The target was a FimD/PapC C-terminal domain-containing protein from Klebsiella, possibly one domain of a larger chain. Its binding site lay mainly on β-strands, with aromatic side chains alongside charged ones, and the binder was a 117-residue nanobody. No binding was measured: all structures and outcomes came from computational prediction.

Target sequence: MKISYQARQGYPLLITVTGAAHPLPFGTEVHDASGRTVGYVGQGGQIYARVEQVRGVLTVRAGEQSCRLAYVLSNGQAETLEQLSLRCE

Starting nanobody: QVQLQESGGGLVQAGGSLRLSCAASGSISGLYFVGWYRQAPGKQRELVAVIFLGLTSYADSVKGRFTISRDNAKNTVYLQMDSLRPEDTAVYYCNAHELGGGGAKYWGQGTQVTVSS

Residues were numbered sequentially along each chain, not by an antibody scheme. Initially, the binder's CDR1 and CDR2 loops lay against target Tyr40, Tyr48 and Arg50, while CDR3 reached target Glu29 and Arg36 to Val38. Each design mutated the baseline, the best binder up to that point.

## Design 1

With Gly101→Asp in CDR3, predicted binding dropped. A backbone hydrogen bond to target Arg36 gave way to a salt bridge with target Arg8, and binder Leu55 lost its packing on target Tyr48. The new charge pair apparently did not offset these losses.

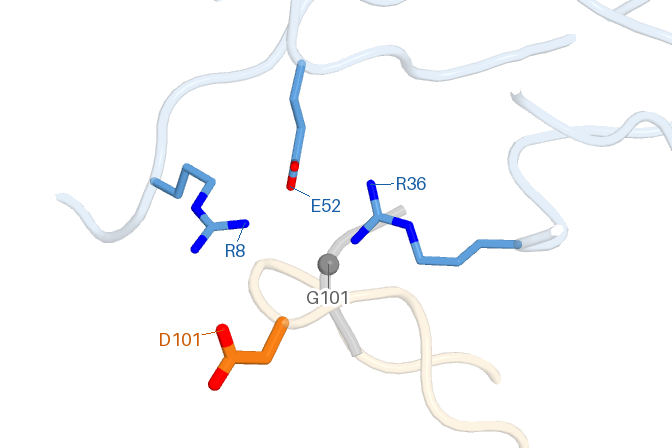
Gly101→Asp beside target Arg8, Arg36 and Glu52, with the old side chain gray, the new one orange and target residues blue. These views use one predicted model apiece and draw its polar contacts as dashes; a bond that most other predictions lack is treated as absent in the text.

## Design 2

Carrying Phe33→Leu in CDR1 and Gly103→Asn in CDR3, the binder was predicted to improve on the baseline. Leu33 kept the packing on target Tyr40 and added Tyr48, while Asn103 hydrogen-bonded to the target Thr37 backbone, where glycine had made no steady contact. Binder Leu31 replaced Tyr32 against target Arg50, and binder Thr56 gained a backbone hydrogen bond to target Tyr48. Both mutations were kept, their contributions unresolved.

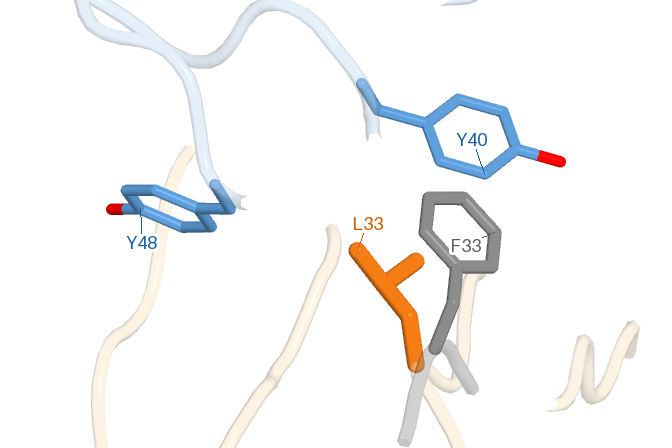
Phe33→Leu beside target Tyr40 and Tyr48.

## Design 3

Ser57→Gln in CDR2 with His97→Val in CDR3 likely made the binder far looser, and no reliable complex was modelled. Ser57 had nestled among target Phe26, Gly42, Gln43 and Tyr48, where glutamine may have been too long. Valine also could not supply the hydrogen bond from His97 to target Tyr40.

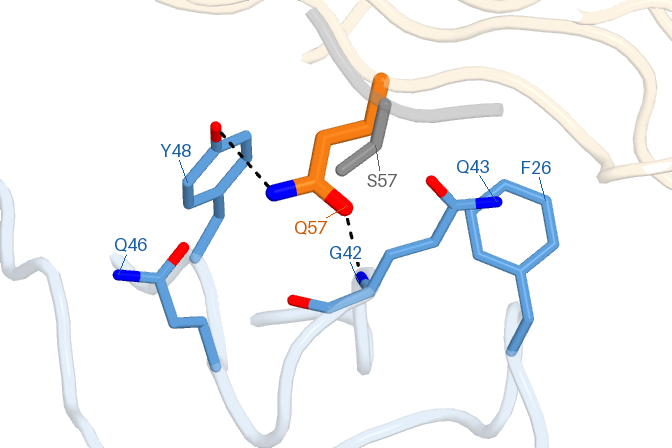
Ser57→Gln among target Phe26, Gly42, Gln43 and Tyr48.

## Design 4

Given Gly100→Val in CDR3, computed binding fell. Glycine had only grazed the target, whereas valine packed against target Arg8, Arg50 and Glu52. However, binder Leu99 lost its backbone hydrogen bond to target Arg50, and binder Leu33 left target Tyr48, which may have outweighed the gain.

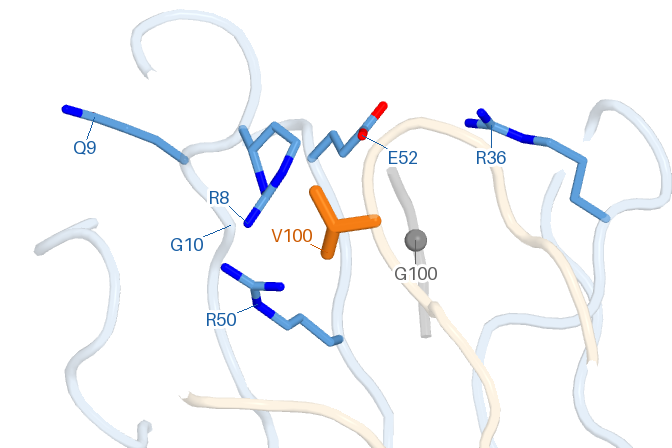
Gly100→Val near target Arg8, Arg50 and Glu52.

## Design 5

With Leu55→Lys in CDR2 and Gly100→Arg, the binder was greatly impaired in predicted binding. Lys55 still lay on target Tyr48, but Arg100 found no steady partner. Backbone hydrogen bonds from binder Thr56 to target Tyr48 and binder Gly101 to target Glu52 disappeared. Added positive charge may have suited this arginine-bearing surface poorly.

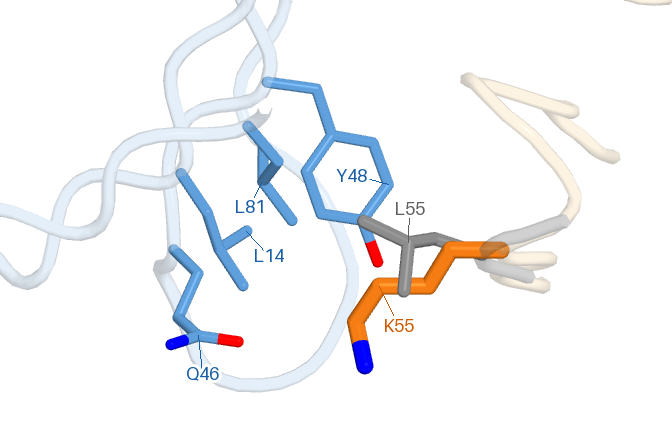
Leu55→Lys near target Leu14, Tyr48 and Leu81.

## Design 6

Ser57→His and Tyr58→Ile, both in CDR2, likely loosened binding greatly, leaving no dependable placement on the target. Tyr58 had bonded to target Gln43 through its backbone, which isoleucine could in principle also do. Crowding by the histidine ring was therefore plausible, though not isolated.

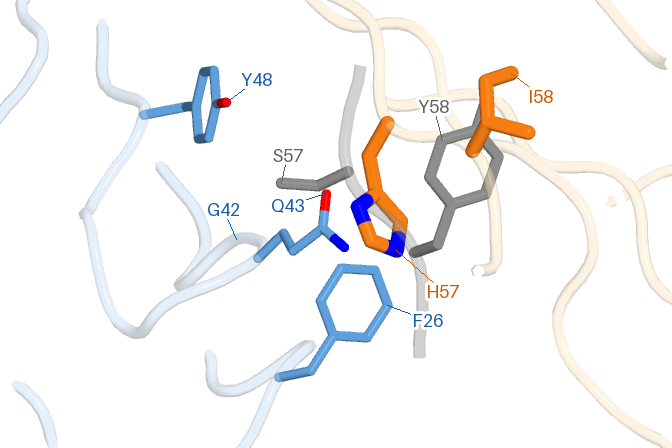
Ser57→His and Tyr58→Ile near target Phe26, Gln43 and Tyr48.

## Design 7

Predicted binding fell sharply with Phe52→His and Thr56→Val in CDR2. His52 stayed on target Tyr48 and hydrogen-bonded to the Ala49 backbone, but lost phenylalanine's packing on target Pro12. Val56 preserved the backbone bond to target Tyr48. The binder shifted and its Leu99 left target Val38, suggesting that the more polar ring might anchor it less well.

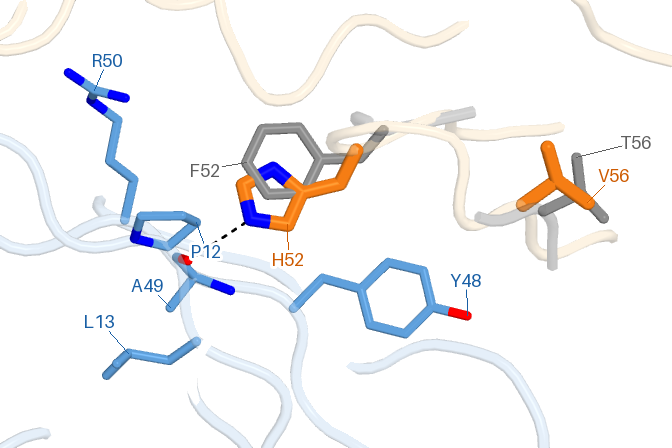
Phe52→His and Thr56→Val near target Pro12, Tyr48 and Ala49.

## Design 8

Carrying Gly100→Val and Gly102→Asp in CDR3, the binder improved in modelled binding and became the baseline. Val100 packed against target Gly10, Arg50, Val51 and Glu52, and this time the backbone bond from binder Leu99 to target Arg50 survived. Because Val100 alone had fared worse, Asp102 mattered in this pairing. It made no steady contact, so it may have acted through loop shape or attraction to nearby arginines.

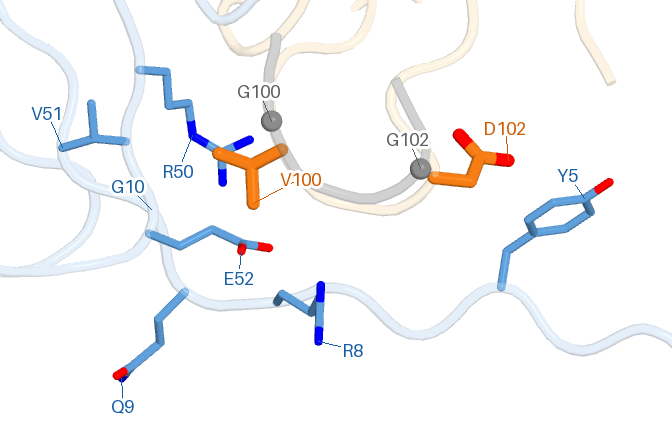
Gly100→Val and Gly102→Asp near target Gly10, Arg50, Val51 and Glu52.

## Design 9

Val50→Pro in CDR2 likely made the binder looser. Valine had brushed target Tyr48, and proline only brushed target Phe26. Farther away, binder His97 lost its packing on target Tyr40 and binder Leu99 its backbone bond to target Arg50. Proline, lacking a backbone NH, may have distorted the strand supporting CDR2.

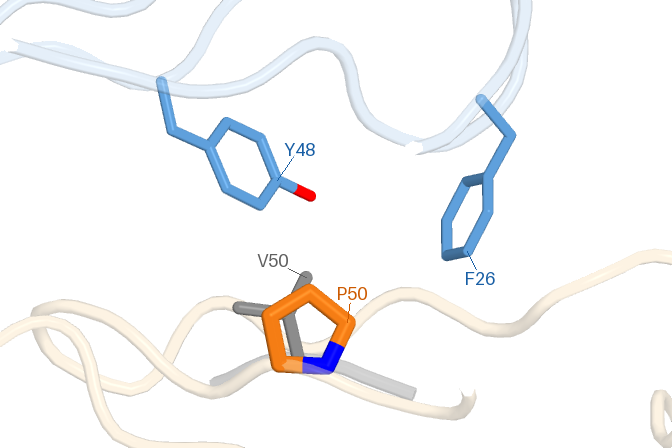
Val50→Pro near target Phe26 and Tyr48.

## Design 10

Given Ser57→Asn and Gly101→Ser, computed binding dropped steeply. Asn57 retained serine's contacts and added packing on target Phe26 and a hydrogen bond to target Tyr48. Ser101 gained a backbone bond to target Arg36, while framework Leu47 left target Gly27. These contacts did not explain so large a decline.

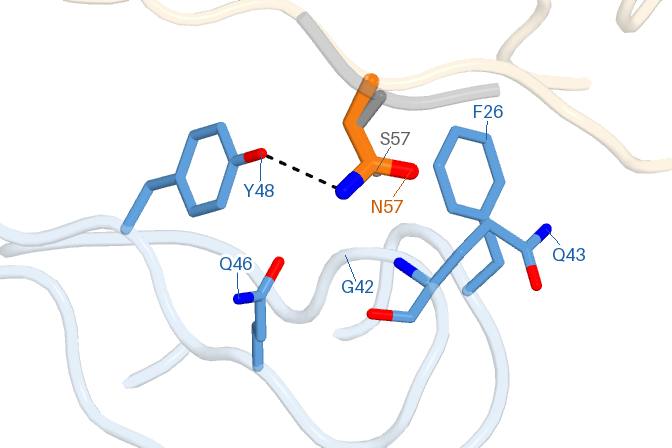
Ser57→Asn among target Phe26, Gly42, Gln43 and Tyr48.

## Design 11

With Leu31→Glu in CDR1 and Phe52→Leu, the binder was predicted to be severely impaired. Glu31 hardly reached target Arg50, on which leucine had packed, and formed no salt bridge. Leu52 lacked phenylalanine's close fit against target Pro12, Tyr48 and Ala49. Either loss of packing could have been responsible.

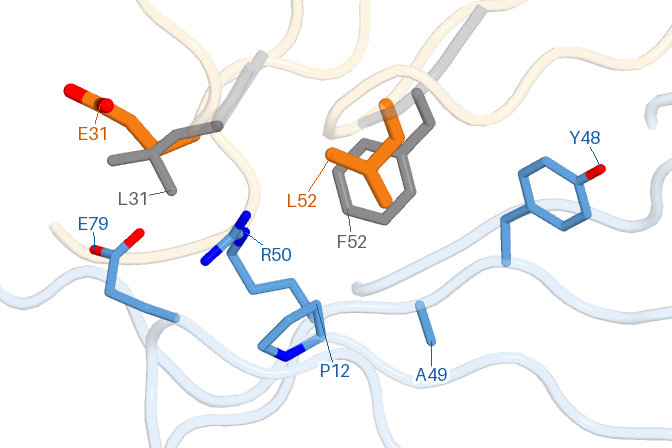
Phe52→Leu and Leu31→Glu near target Pro12, Tyr48, Ala49 and Arg50.

## Design 12

Ser57→Thr alone likely made the binder far looser. Threonine kept the hydrogen bond to the target Gln43 backbone but no longer packed on target Gly42 or Gln43, and neighbouring binder Tyr58 lost its backbone bond to Gln43. Even an extra methyl group appeared to be too much here.

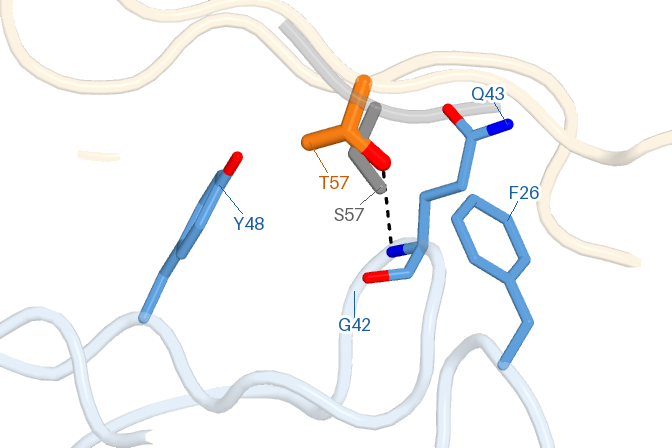
Ser57→Thr among target Phe26, Gly42, Gln43 and Tyr48.

## Design 13

Predicted binding dropped sharply with Val50→Leu and Ser57→His, and the model could not place the binder reliably. Both mutations enlarged side chains facing target Tyr48. The result fitted a shortage of room at position 57, but left the effect of Leu50 unknown.

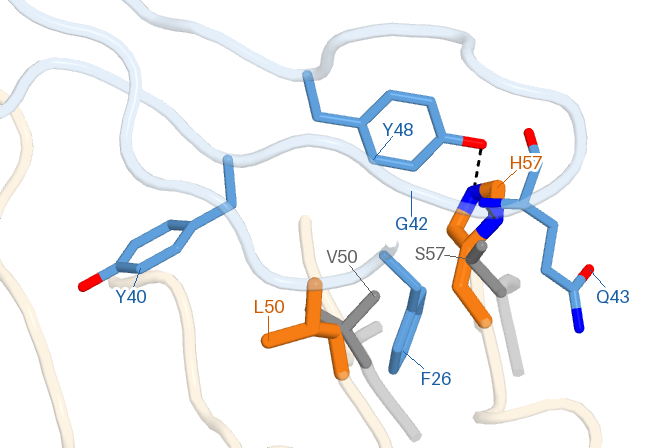
Ser57→His and Val50→Leu near target Phe26, Tyr40, Gln43 and Tyr48.

## Design 14

Carrying Leu31→Ser and Gly54→Arg in CDR2, the binder improved in predicted binding, and both mutations were retained. Ser31 still packed on target Arg50, and adjacent binder Gly30 gained a backbone hydrogen bond to it as binder Leu99 lost its own. The smaller residue may have let CDR1 settle closer. Arg54, like glycine, made no steady contact, although neighbouring Leu53 reached target Leu81. Neither mutation was tested separately.

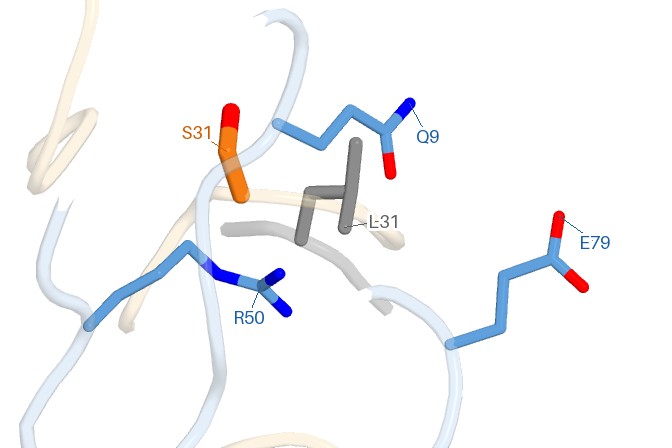
Leu31→Ser near target Gln9, Arg50 and Glu79.

## Design 15

Ser57→Leu with Asp102→Glu likely left the binder much looser, with no trustworthy complex. Asp102 had no steady contact to lose, and glutamate conserved its charge. Suspicion thus fell on leucine, which was bulkier than serine and could not reproduce its hydrogen bonds to target Gln43 and Tyr48.

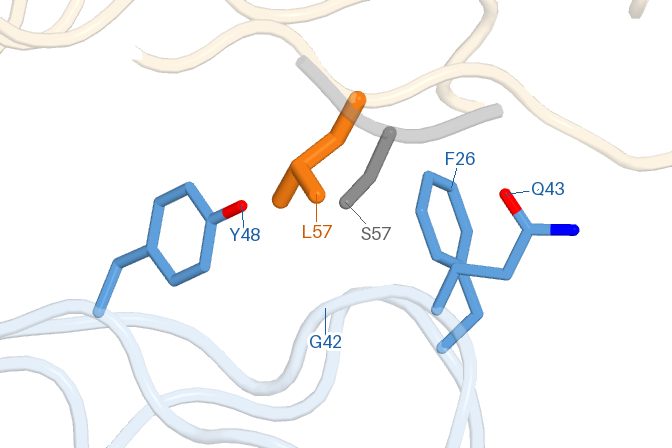
Ser57→Leu among target Phe26, Gly42, Gln43 and Tyr48.

## Design 16

Given Leu53→Glu in CDR2 and Leu99→Ile in CDR3, modelled binding fell steeply. Glu53 traded packing on target Pro12 and Leu81 for salt bridges with target Arg8 and Arg50. Ile99 held target Val38 and Arg50 but lost Tyr40 and Ala49, and binder Gly30 and Ser31 parted from Arg50. Charge pairing seemed a poor substitute for the lost packing.

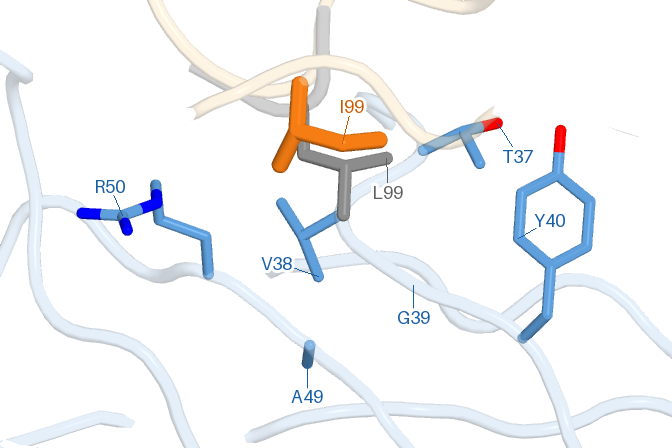
Leu99→Ile near target Val38, Tyr40, Ala49 and Arg50.

## Design 17

With Ser57→Gly, the binder was predicted to improve, and it became the baseline. Glycine gave up serine's hydrogen bonds and only skimmed target Phe26, Gln43 and Tyr48, while binder Leu33 lost contact with target Tyr48. Since contacts diminished, relief of crowding or greater backbone freedom was the likelier explanation.

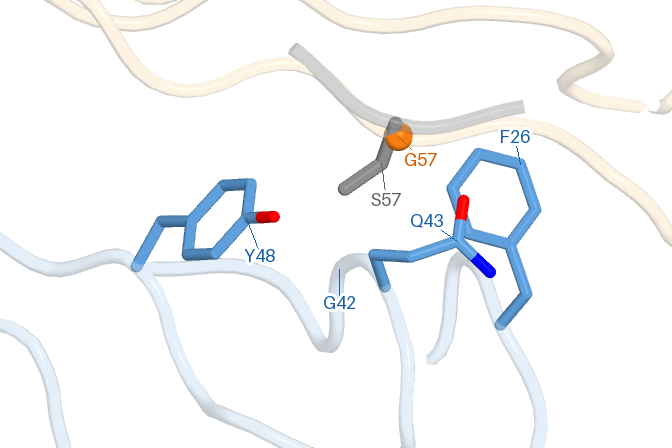
Ser57→Gly among target Phe26, Gly42, Gln43 and Tyr48.

## Design 18

Ala59→Val in CDR2 with His97→Thr likely made the binder neither tighter nor looser, and the baseline stood. Val59 packed on target Phe26 as alanine had. Thr97 lost histidine's packing on target Thr37 and hydrogen bond to Tyr40. A new salt bridge from binder Asp102 to target Arg8 may have compensated, although the one from binder Lys105 to target Glu29 was lost.

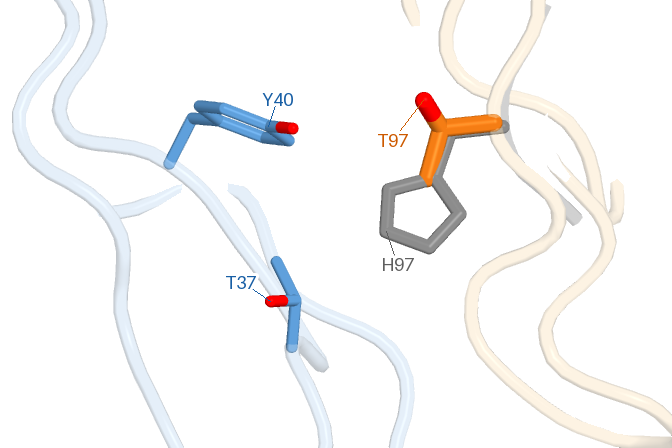
His97→Thr near target Thr37 and Tyr40.

## Design 19

Predicted binding dropped sharply with Gly57→Leu, and no credible complex emerged. As the only mutation, it showed that leucine here sufficed to disrupt the model, probably by colliding with the surface around target Phe26, Gln43 and Tyr48.

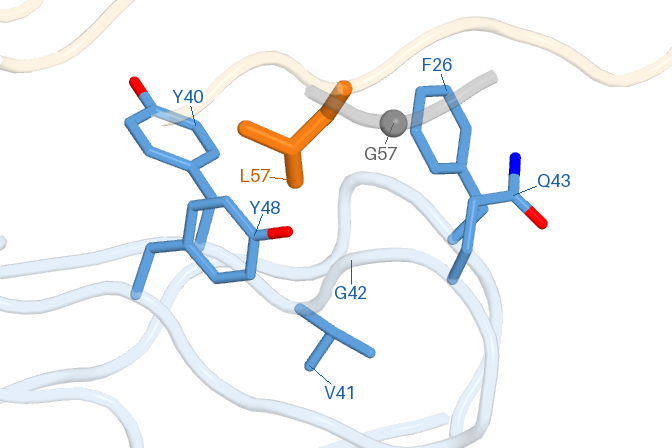
Gly57→Leu among target Phe26, Gly42, Gln43 and Tyr48.

## The best design and the target's preferences

Design 17 was the best overall, with a confidently modelled interface and far better predicted binding than the start. It carried Leu31→Ser, Phe33→Leu, Gly54→Arg, Ser57→Gly, Gly100→Val, Gly102→Asp and Gly103→Asn.

Final nanobody: QVQLQESGGGLVQAGGSLRLSCAASGSISGSYLVGWYRQAPGKQRELVAVIFLRLTGYADSVKGRFTISRDNAKNTVYLQMDSLRPEDTAVYYCNAHELVGDNAKYWGQGTQVTVSS

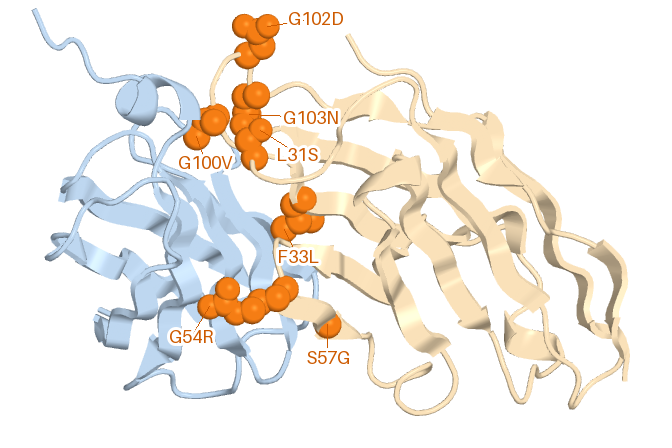
The final complex, with the target pale blue, the binder pale orange and side chains differing from the start as orange spheres.

The predictions favored a hydrophobic CDR2 face over target Pro12, Phe26 and Tyr48, built from binder Val50, an aromatic Phe52, Leu53 and Leu55, with backbone hydrogen bonds from Thr56 and Tyr58. The clearest preference was for minimal bulk at binder position 57: glycine surpassed serine, and every design with a larger residue there fared far worse.

Around target Tyr40 and Arg50, the predictions favored binder Leu33, Leu99 and a small Ser31, although the evidence came from paired mutations. In CDR3, Val100 helped when accompanied by Asp102, and Asn103 supplied a hydrogen bond to the target backbone. Binder His97 appeared replaceable in at least one context. The changes to avoid, according to the predictions, were bulk at position 57, proline at position 50, and new salt bridges obtained at the expense of existing packing or backbone hydrogen bonds.